# Substitutions in a minibinder against a PadR-like transcriptional regulator

Target, a transcriptional regulator of the PadR-like family: MKRDANPSFLNGVPELLVLQLLKGREMYGYELVQAIKEATGETIVLGEGVVYPVLHMLEREGALKSRRQSVSGRSRIYYSLTPVGERRRRDIQGSWQRTTMAIRNVLEGPRHA

Starting design, an 85-residue minibinder: QNWTHEQLLQILYDRADGAIEEFPGKVKAEDLKIDVESEKVVYPDDGPGYRYTLHITLIKDSKVYERRTIDSFHDQVSDVVKNAL

The predicted pose of the binder on its target:
Amino acid sequence: MKRDANPSFLNGVPELLVLQLLKGREMYGYELVQAIKEATGETIVLGEGVVYPVLHMLEREGALKSRRQSVSGRSRIYYSLTPVGERRRRDIQGSWQRTTMAIRNVLEGPRHA
Amino acid sequence: QNWTHEQLLQILYDRADGAIEEFPGKVKAEDLKIDVESEKVVYPDDGPGYRYTLHITLIKDSKVYERRTIDSFHDQVSDVVKNAL
């Protein structure tokens, strides 16, 4: 999984955000797209073409489970974390916290008090 | 990006639901119909892939709003709903 120079520094962000937003709740795909936009103050806007592959991949890997619900005569799929997904969420969150601190130190120097 | 038929309809109908819910009471979800066709193609620079033809039909206030498009489908669903408002 090697990234192009431009979008590559965001390569892990969609997975991180999806897992974090599903902490303790379930959501369907479009709801997640909107939640990412709102939670990041529109700094990070990910379309369906980015979010849904992440959902499908995480479900295939056992990190998410899905539930179907009838809505207006159609089937809507809601996603939620499995125990594997919760562990993956915590691990990725910890890695990102360490990474962002390290990068900040390079760009701005030690954090001011 | 290769979508199964079911995955693509999930995405399209989810998007339609979002657009409809943004304007409650204006469009009924059951009045929106989405059909998708896919064909396997070989792109000269990218090799095997899929081409998607999307057909969107919306009925509102006895009017029919239709859209048929190829490979540019996510925005088209939202646009059809908004154009009917």

The starting design met the target mainly through its first helix. Binder residues W3, Q10, I11 and D14 gathered around target Y52, while R15 paired with target E48. The binder's acidic E6, D17 and E21 formed salt bridges with arginines on the target's strands: R68, R74 and R76.

All structures and binding effects were computed rather than measured, and may be mistaken. Each candidate was built from the best design so far, called the reference, and compared with it. Residues belong to the binder unless assigned to the target.

## K28→N

With K28→N, engagement with the target was predicted to be preserved. Neither lysine nor asparagine made a lasting target contact from this loop position, so the positive charge appeared dispensable. The starting design remained the reference.

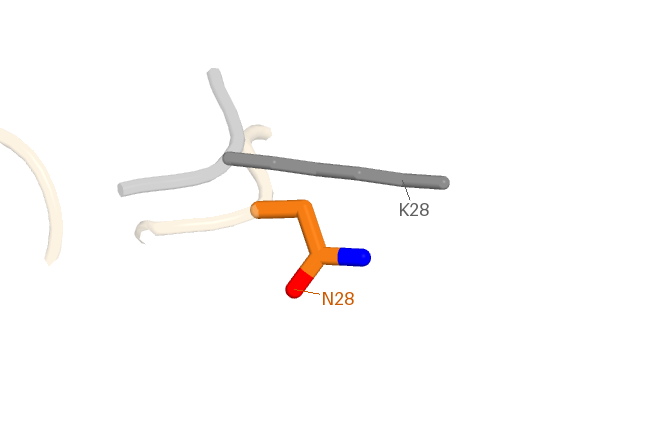
K28→N, with no target residue near enough to draw; close-ups show old side chains in gray, new ones in orange and target residues in blue. In every panel, a dashed line is a polar contact in that particular model; the text counts only contacts that most of the models share.

## Q10→M

The Q10→M candidate gave about the same predicted affinity as the reference. In helix 1, glutamine had rested against target Y52 and hydrogen-bonded to target H56 and Y79. Methionine lay against target I77 instead, while E6 and Q7 lost their contacts with target R68 and H56, respectively. The new hydrophobic contact may have offset these losses. The substitution was not kept.

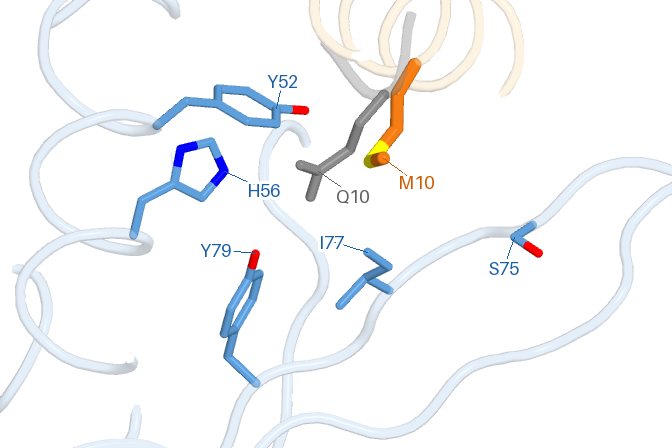
Q10→M with target Y52, H56, S75, I77 and Y79.

## D61→E and H74→A

Following D61→E and H74→A, predicted binding was enhanced. Position 61, in strand 3, had no steady target contact with either side chain. In helix 2, A74 settled against target E48, which histidine had not engaged. Nearby D71 gained contact with target G47 and a hydrogen bond to the backbone of target E48, despite approaching that residue's negative charge.

The smaller alanine may have let helix 2 come closer, although neither substitution was tested alone. Both were carried forward in the new reference.

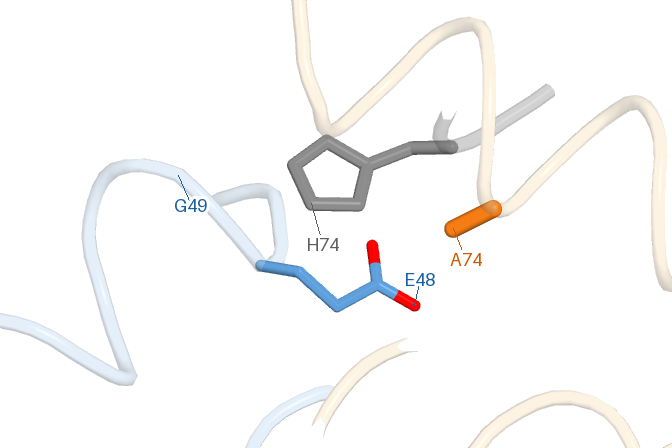
H74→A with target E48 and G49.

## Q1→F, W3→V and Q10→L

When Q1→F, W3→V and Q10→L were introduced, predicted affinity fell sharply. In the reference, Q1 touched target P53, W3 in the same loop covered target G49, Y52 and P53, and Q10 hydrogen-bonded to target H56 and Y79. The candidate could not be placed reliably on the target and was dropped. Losing the broad tryptophan ring was a plausible cause, but its effect was not isolated.

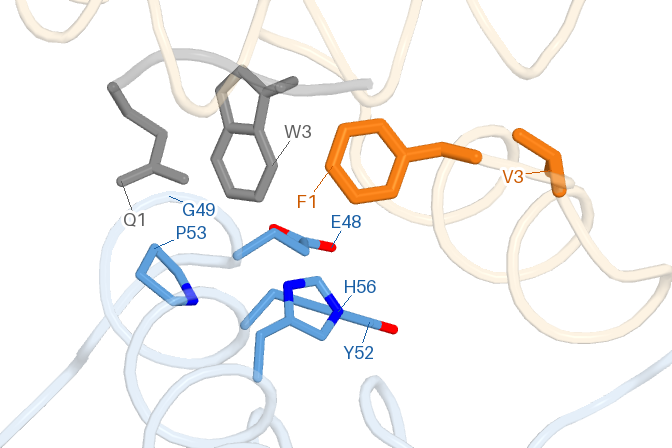
W3→V and Q1→F overlaid on the reference pose, with target E48, G49, Y52, P53 and H56.

## K28→N alongside E61 and A74

Modelled binding after K28→N was again about the same. The loop residue still had no stable target partner. Neighboring A29 gained a backbone hydrogen bond to target R74, but this brought no clear benefit, and the reference stood.

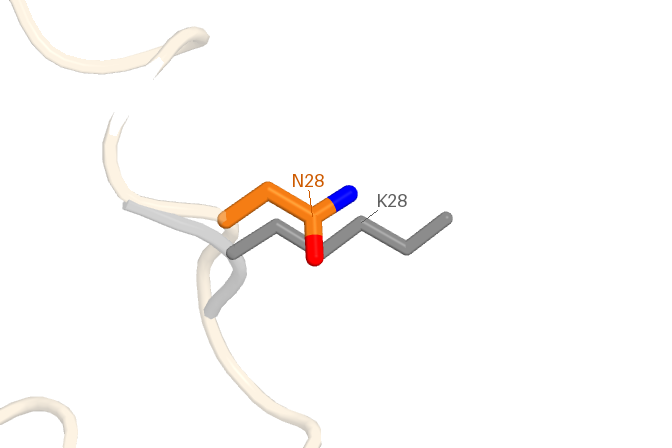
K28→N, with no target residue within drawing distance.

## L8→A, V64→E and A84→G

The mutant carrying L8→A, V64→E and A84→G was expected to bind less avidly than the reference. These positions, in helix 1, strand 3 and a loop, made no steady target contact before or after. Elsewhere, R15 lost target Y30 and D71 lost its hold on target G47 and E48, although new contacts included an E22 hydrogen bond to target Y30. The substitutions may have acted through the binder's own fold. None was retained.

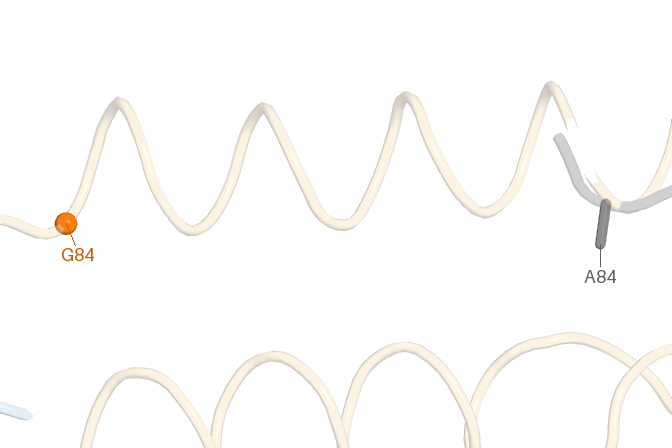
A84→G, with the earlier binder overlaid on the new pose and no target residue close enough to show.

## Q10→E

With Q10→E, engagement was predicted to be severely impaired. Glutamate kept the contacts with target Y52, H56 and Y79 and added target I77, so its immediate surroundings did not explain the result. The binder shifted, however, and D71 lost target G47 and its hydrogen bonds to the backbone of target E48 and G49. The penalty may have reflected that movement in this particular design. The reference kept Q10.

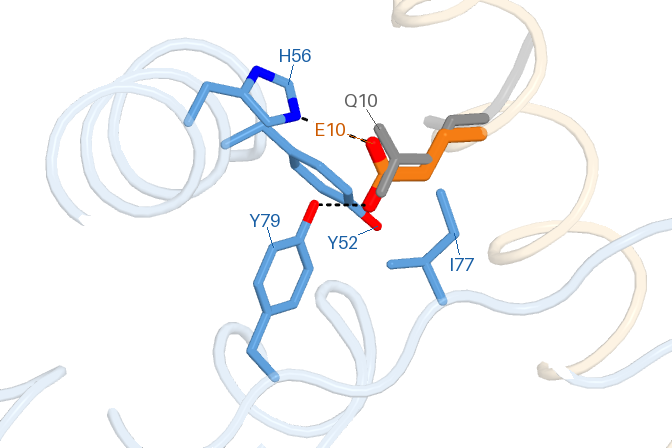
Q10→E with target Y52, H56, I77 and Y79.

## Q1→E and H5→D

The candidate with Q1→E and H5→D showed a large loss of predicted affinity. Residue 1 left target P53 and only grazed target M1, while position 5 in helix 1 remained without a steady partner. D71 again parted from target G47 and E48, and new contacts from D17 and E21 to target Y28 apparently did not compensate. The effects of the two added negative charges could not be separated, and both substitutions were discarded.

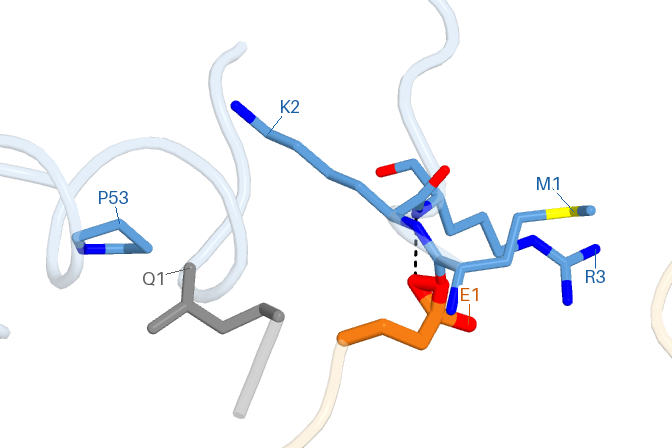
Q1→E with target M1, K2, R3 and P53.

## R15→F, D17→K and E21→V

Following R15→F, D17→K and E21→V, predicted binding was greatly reduced. All three original helix 1 residues had formed salt bridges: R15 with target E48, D17 with target R74 and R76, and E21 with target R76. No dependable bound arrangement emerged for the candidate, which was set aside. Removing these pairings while directing a lysine toward arginines probably spoiled the charge match.

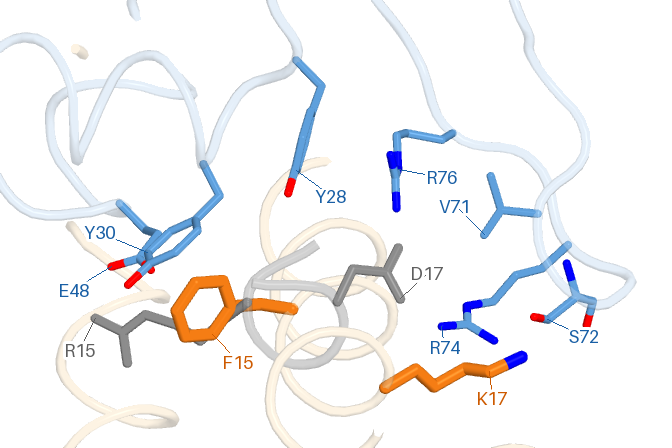
R15→F and D17→K overlaid on the reference pose, with target residues including Y30, E48, R74 and R76.

## R15→V

When R15→V was introduced alone, computed affinity fell steeply. Valine still touched target Y30 and E48 but could not form arginine's salt bridge with the latter. The E6 bridge to target R68 and the D71 contacts with target G47 and E48 also disappeared. Nonpolar contact seemed a poor replacement for a long, positively charged side chain, and R15 stayed.

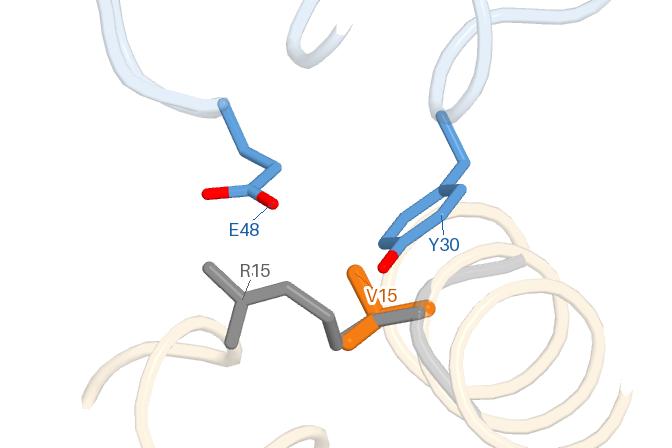
R15→V with target Y30 and E48.

## E21→W

Predicted binding after E21→W was much weaker. Glutamate had paired with target R76, whereas tryptophan found no lasting partner. E6 also lost target R68, and D71 lost target G47 and E48. Either the missing charge or the added bulk could have unsettled the interface. The reference was unchanged.

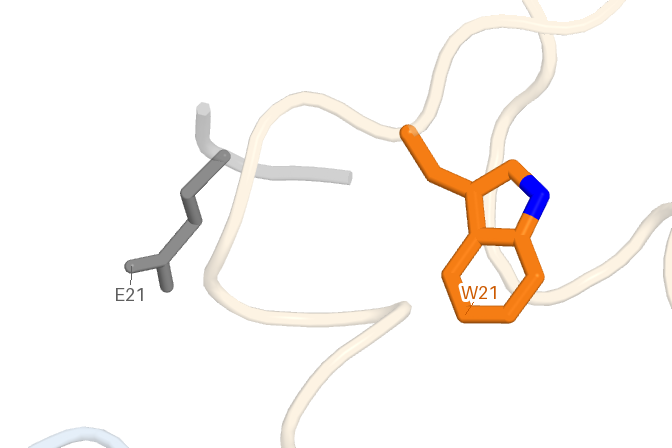
E21→W, with the earlier binder overlaid on the new pose and no target residue near enough to draw.

## Q1→A

The Q1→A mutant was expected to bind less avidly than the reference. Alanine lost glutamine's contact with target P53, perhaps for lack of reach. R15 moved its packing from target Y30 to target E48, and D71 lost its hold on target G47 and E48. New hydrogen bonds from E21 to target Y28 and from the A29 backbone to target R74 apparently fell short of compensating. Q1 was retained.

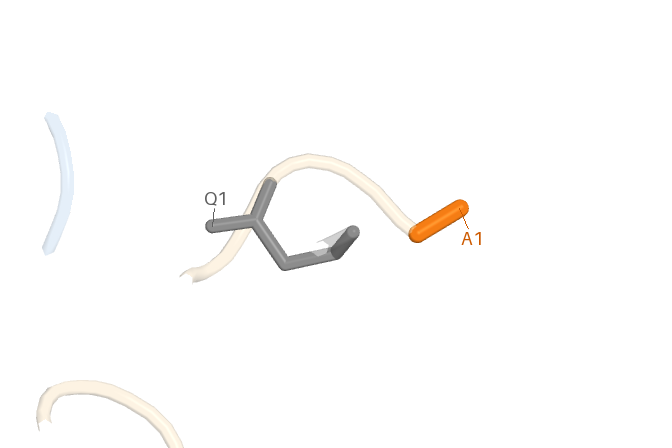
Q1→A, with the earlier binder overlaid on the new pose and no target residue in drawing range.

## Q7→Y, D14→Q and A74→H

With Q7→Y, D14→Q and A74→H, engagement was predicted to be heavily impaired. In helix 1, Q7 had touched target H56, and D14 had lain against target Y28 and Y52, hydrogen-bonding to the latter. A74 had contacted target E48. The candidate's position on the target was too uncertain to describe new contacts, and no single substitution could be blamed. All three were dropped.

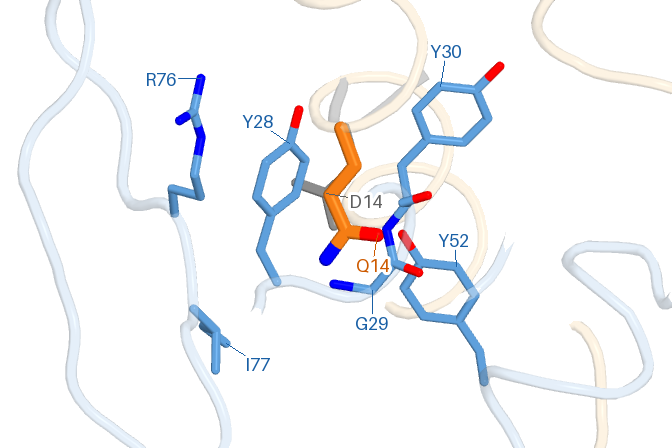
D14→Q overlaid on the reference pose, with target Y28, G29, Y30, Y52, R76 and I77.

## I59→G

The I59→G candidate showed a large gain in predicted affinity. Neither residue made a steady target contact from this loop, so the contacts did not explain the gain. Glycine permits backbone angles that isoleucine disfavors and may have eased the loop's geometry. This candidate became the reference.

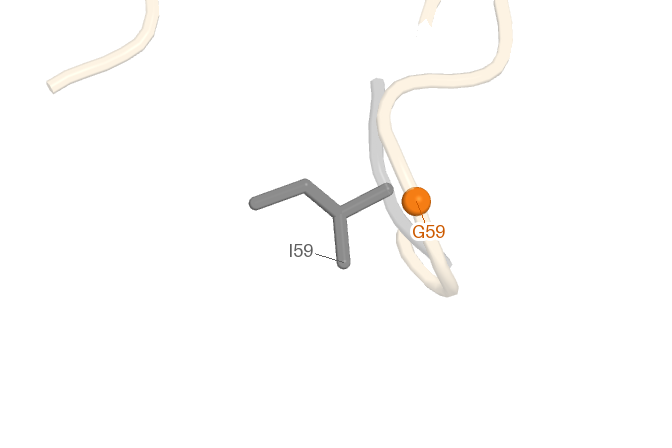
I59→G, with no target residue close enough to show.

## D17→F and A74→K

Following D17→F and A74→K, modelled binding was sharply reduced. Phenylalanine lay against target V71 and R74, replacing aspartate's salt bridges with target R74 and R76. K74 kept the contact with target E48 and added a salt bridge to it. The lost arginine pairings may have outweighed the new bridge, or lysine may have been too large at position 74. Neither substitution was kept.

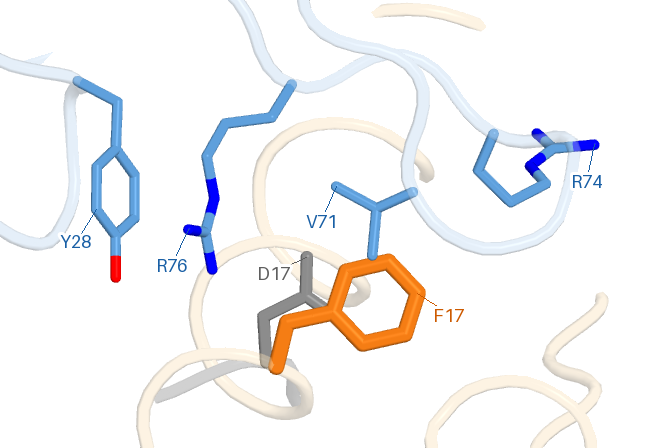
D17→F with target Y28, V71, R74 and R76.

## Y13→D and D71→W

When Y13→D and D71→W were introduced, predicted affinity fell. In helix 1, D13 touched target R74 as tyrosine had, without forming a salt bridge. In helix 2, W71 rested on target G49 but gave up aspartate's hydrogen bonds to the target backbone. Q7 lost a hydrogen bond to target H56 and A74 lost target E48, while the L32 backbone gained a bond to target R74.

Tryptophan cannot accept hydrogen bonds as a carboxylate does, which may have contributed. The pair was not carried forward.

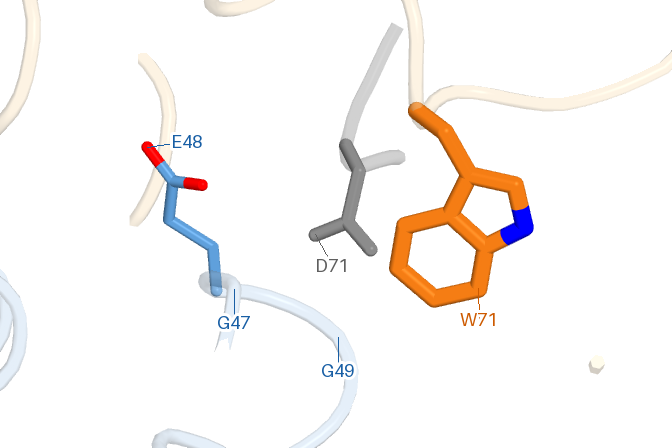
D71→W with target G47, E48 and G49.

## Q10→E alongside G59

Predicted binding after Q10→E was about the same as for the reference, which now contained G59. Glutamate again kept target Y52, H56 and Y79 and added target I77, but this time the binder held its position and D71 kept its contacts. The earlier penalty therefore appeared to depend on the rest of the binder. The reference stayed as it was.

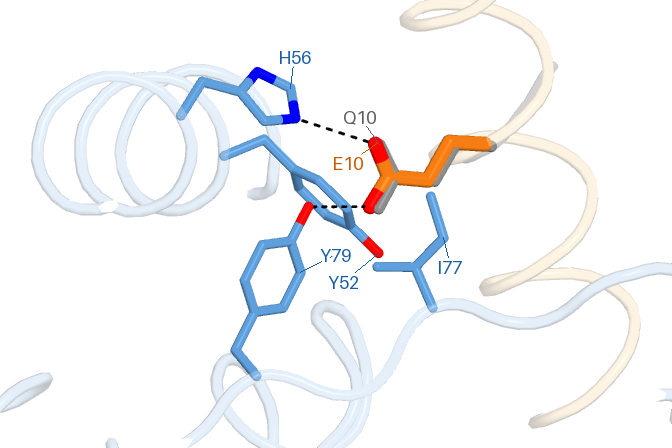
Q10→E beside target Y52, H56, I77 and Y79.

## Q10→E, Y50→D and F73→A

The mutant combining Q10→E, Y50→D and F73→A was expected to bind more avidly than the reference. E10 made the same contacts as in the preceding candidate. Positions 50, in strand 2, and 73, in helix 2, had no steady target contact before or after.

Because Q10→E alone had been neutral in this background, the gain probably required one or both aromatic replacements, possibly together with E10. The contacts revealed no mechanism. All three substitutions were adopted.

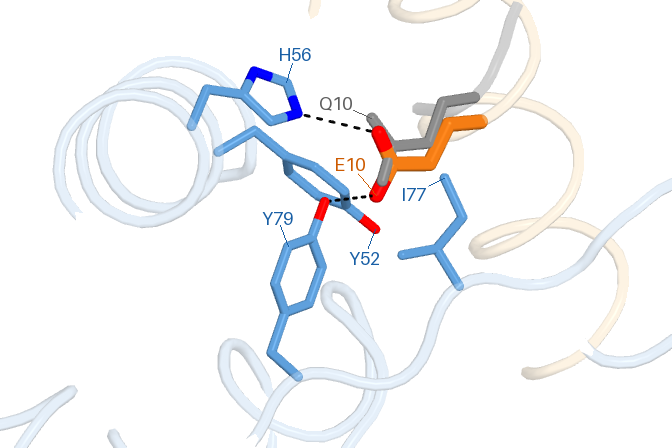
Q10→E among target Y52, H56, I77 and Y79.

## The resulting design

The best design carried Q10→E, Y50→D, I59→G, D61→E, F73→A and H74→A. It was predicted to bind far better than the starting design, and its interface was modelled with confidence.

Final sequence: QNWTHEQLLEILYDRADGAIEEFPGKVKAEDLKIDVESEKVVYPDDGPGDRYTLHITLGKESKVYERRTIDSAADQVSDVVKNAL

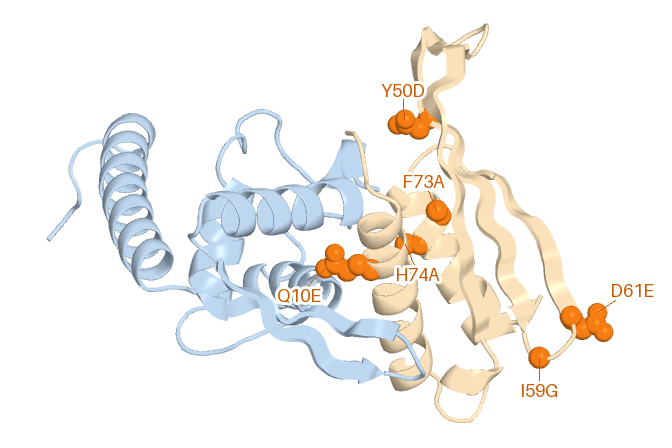
The final complex, with the target in pale blue, the binder in pale orange and side chains that differ from the start as orange spheres.

## What the predictions favored

The predictions favored preserving the binder face around target Y52: aromatic W3, hydrophobic I11 and hydrogen-bonding D14, flanked by Q1 on target P53 and Q7 on target H56. Of these, only Q1 was substituted alone, so support for the others came from contacts and combined substitutions. Position 10 accepted glutamine, methionine or, depending on the background, glutamate.

Complementary charges were also favored, with R15 facing target E48, D17 facing target R74 and R76, and E6 facing target R68. In helix 2, the preferred arrangement had a small residue at position 74 and D71 accepting hydrogen bonds from the backbone of target E48 and G49. Many candidates with weaker predicted binding lost D71 contacts even when substituted elsewhere. Positions outside the interface mattered too, most clearly glycine at 59.

The predictions argued against shortening Q1 to alanine and against hydrophobic replacements at 15 and 21, although E21 made no steady contact in the final complex. On the less direct evidence of combined substitutions, they also disfavored shrinking W3 or giving up the carboxylates at 14, 17 and 71.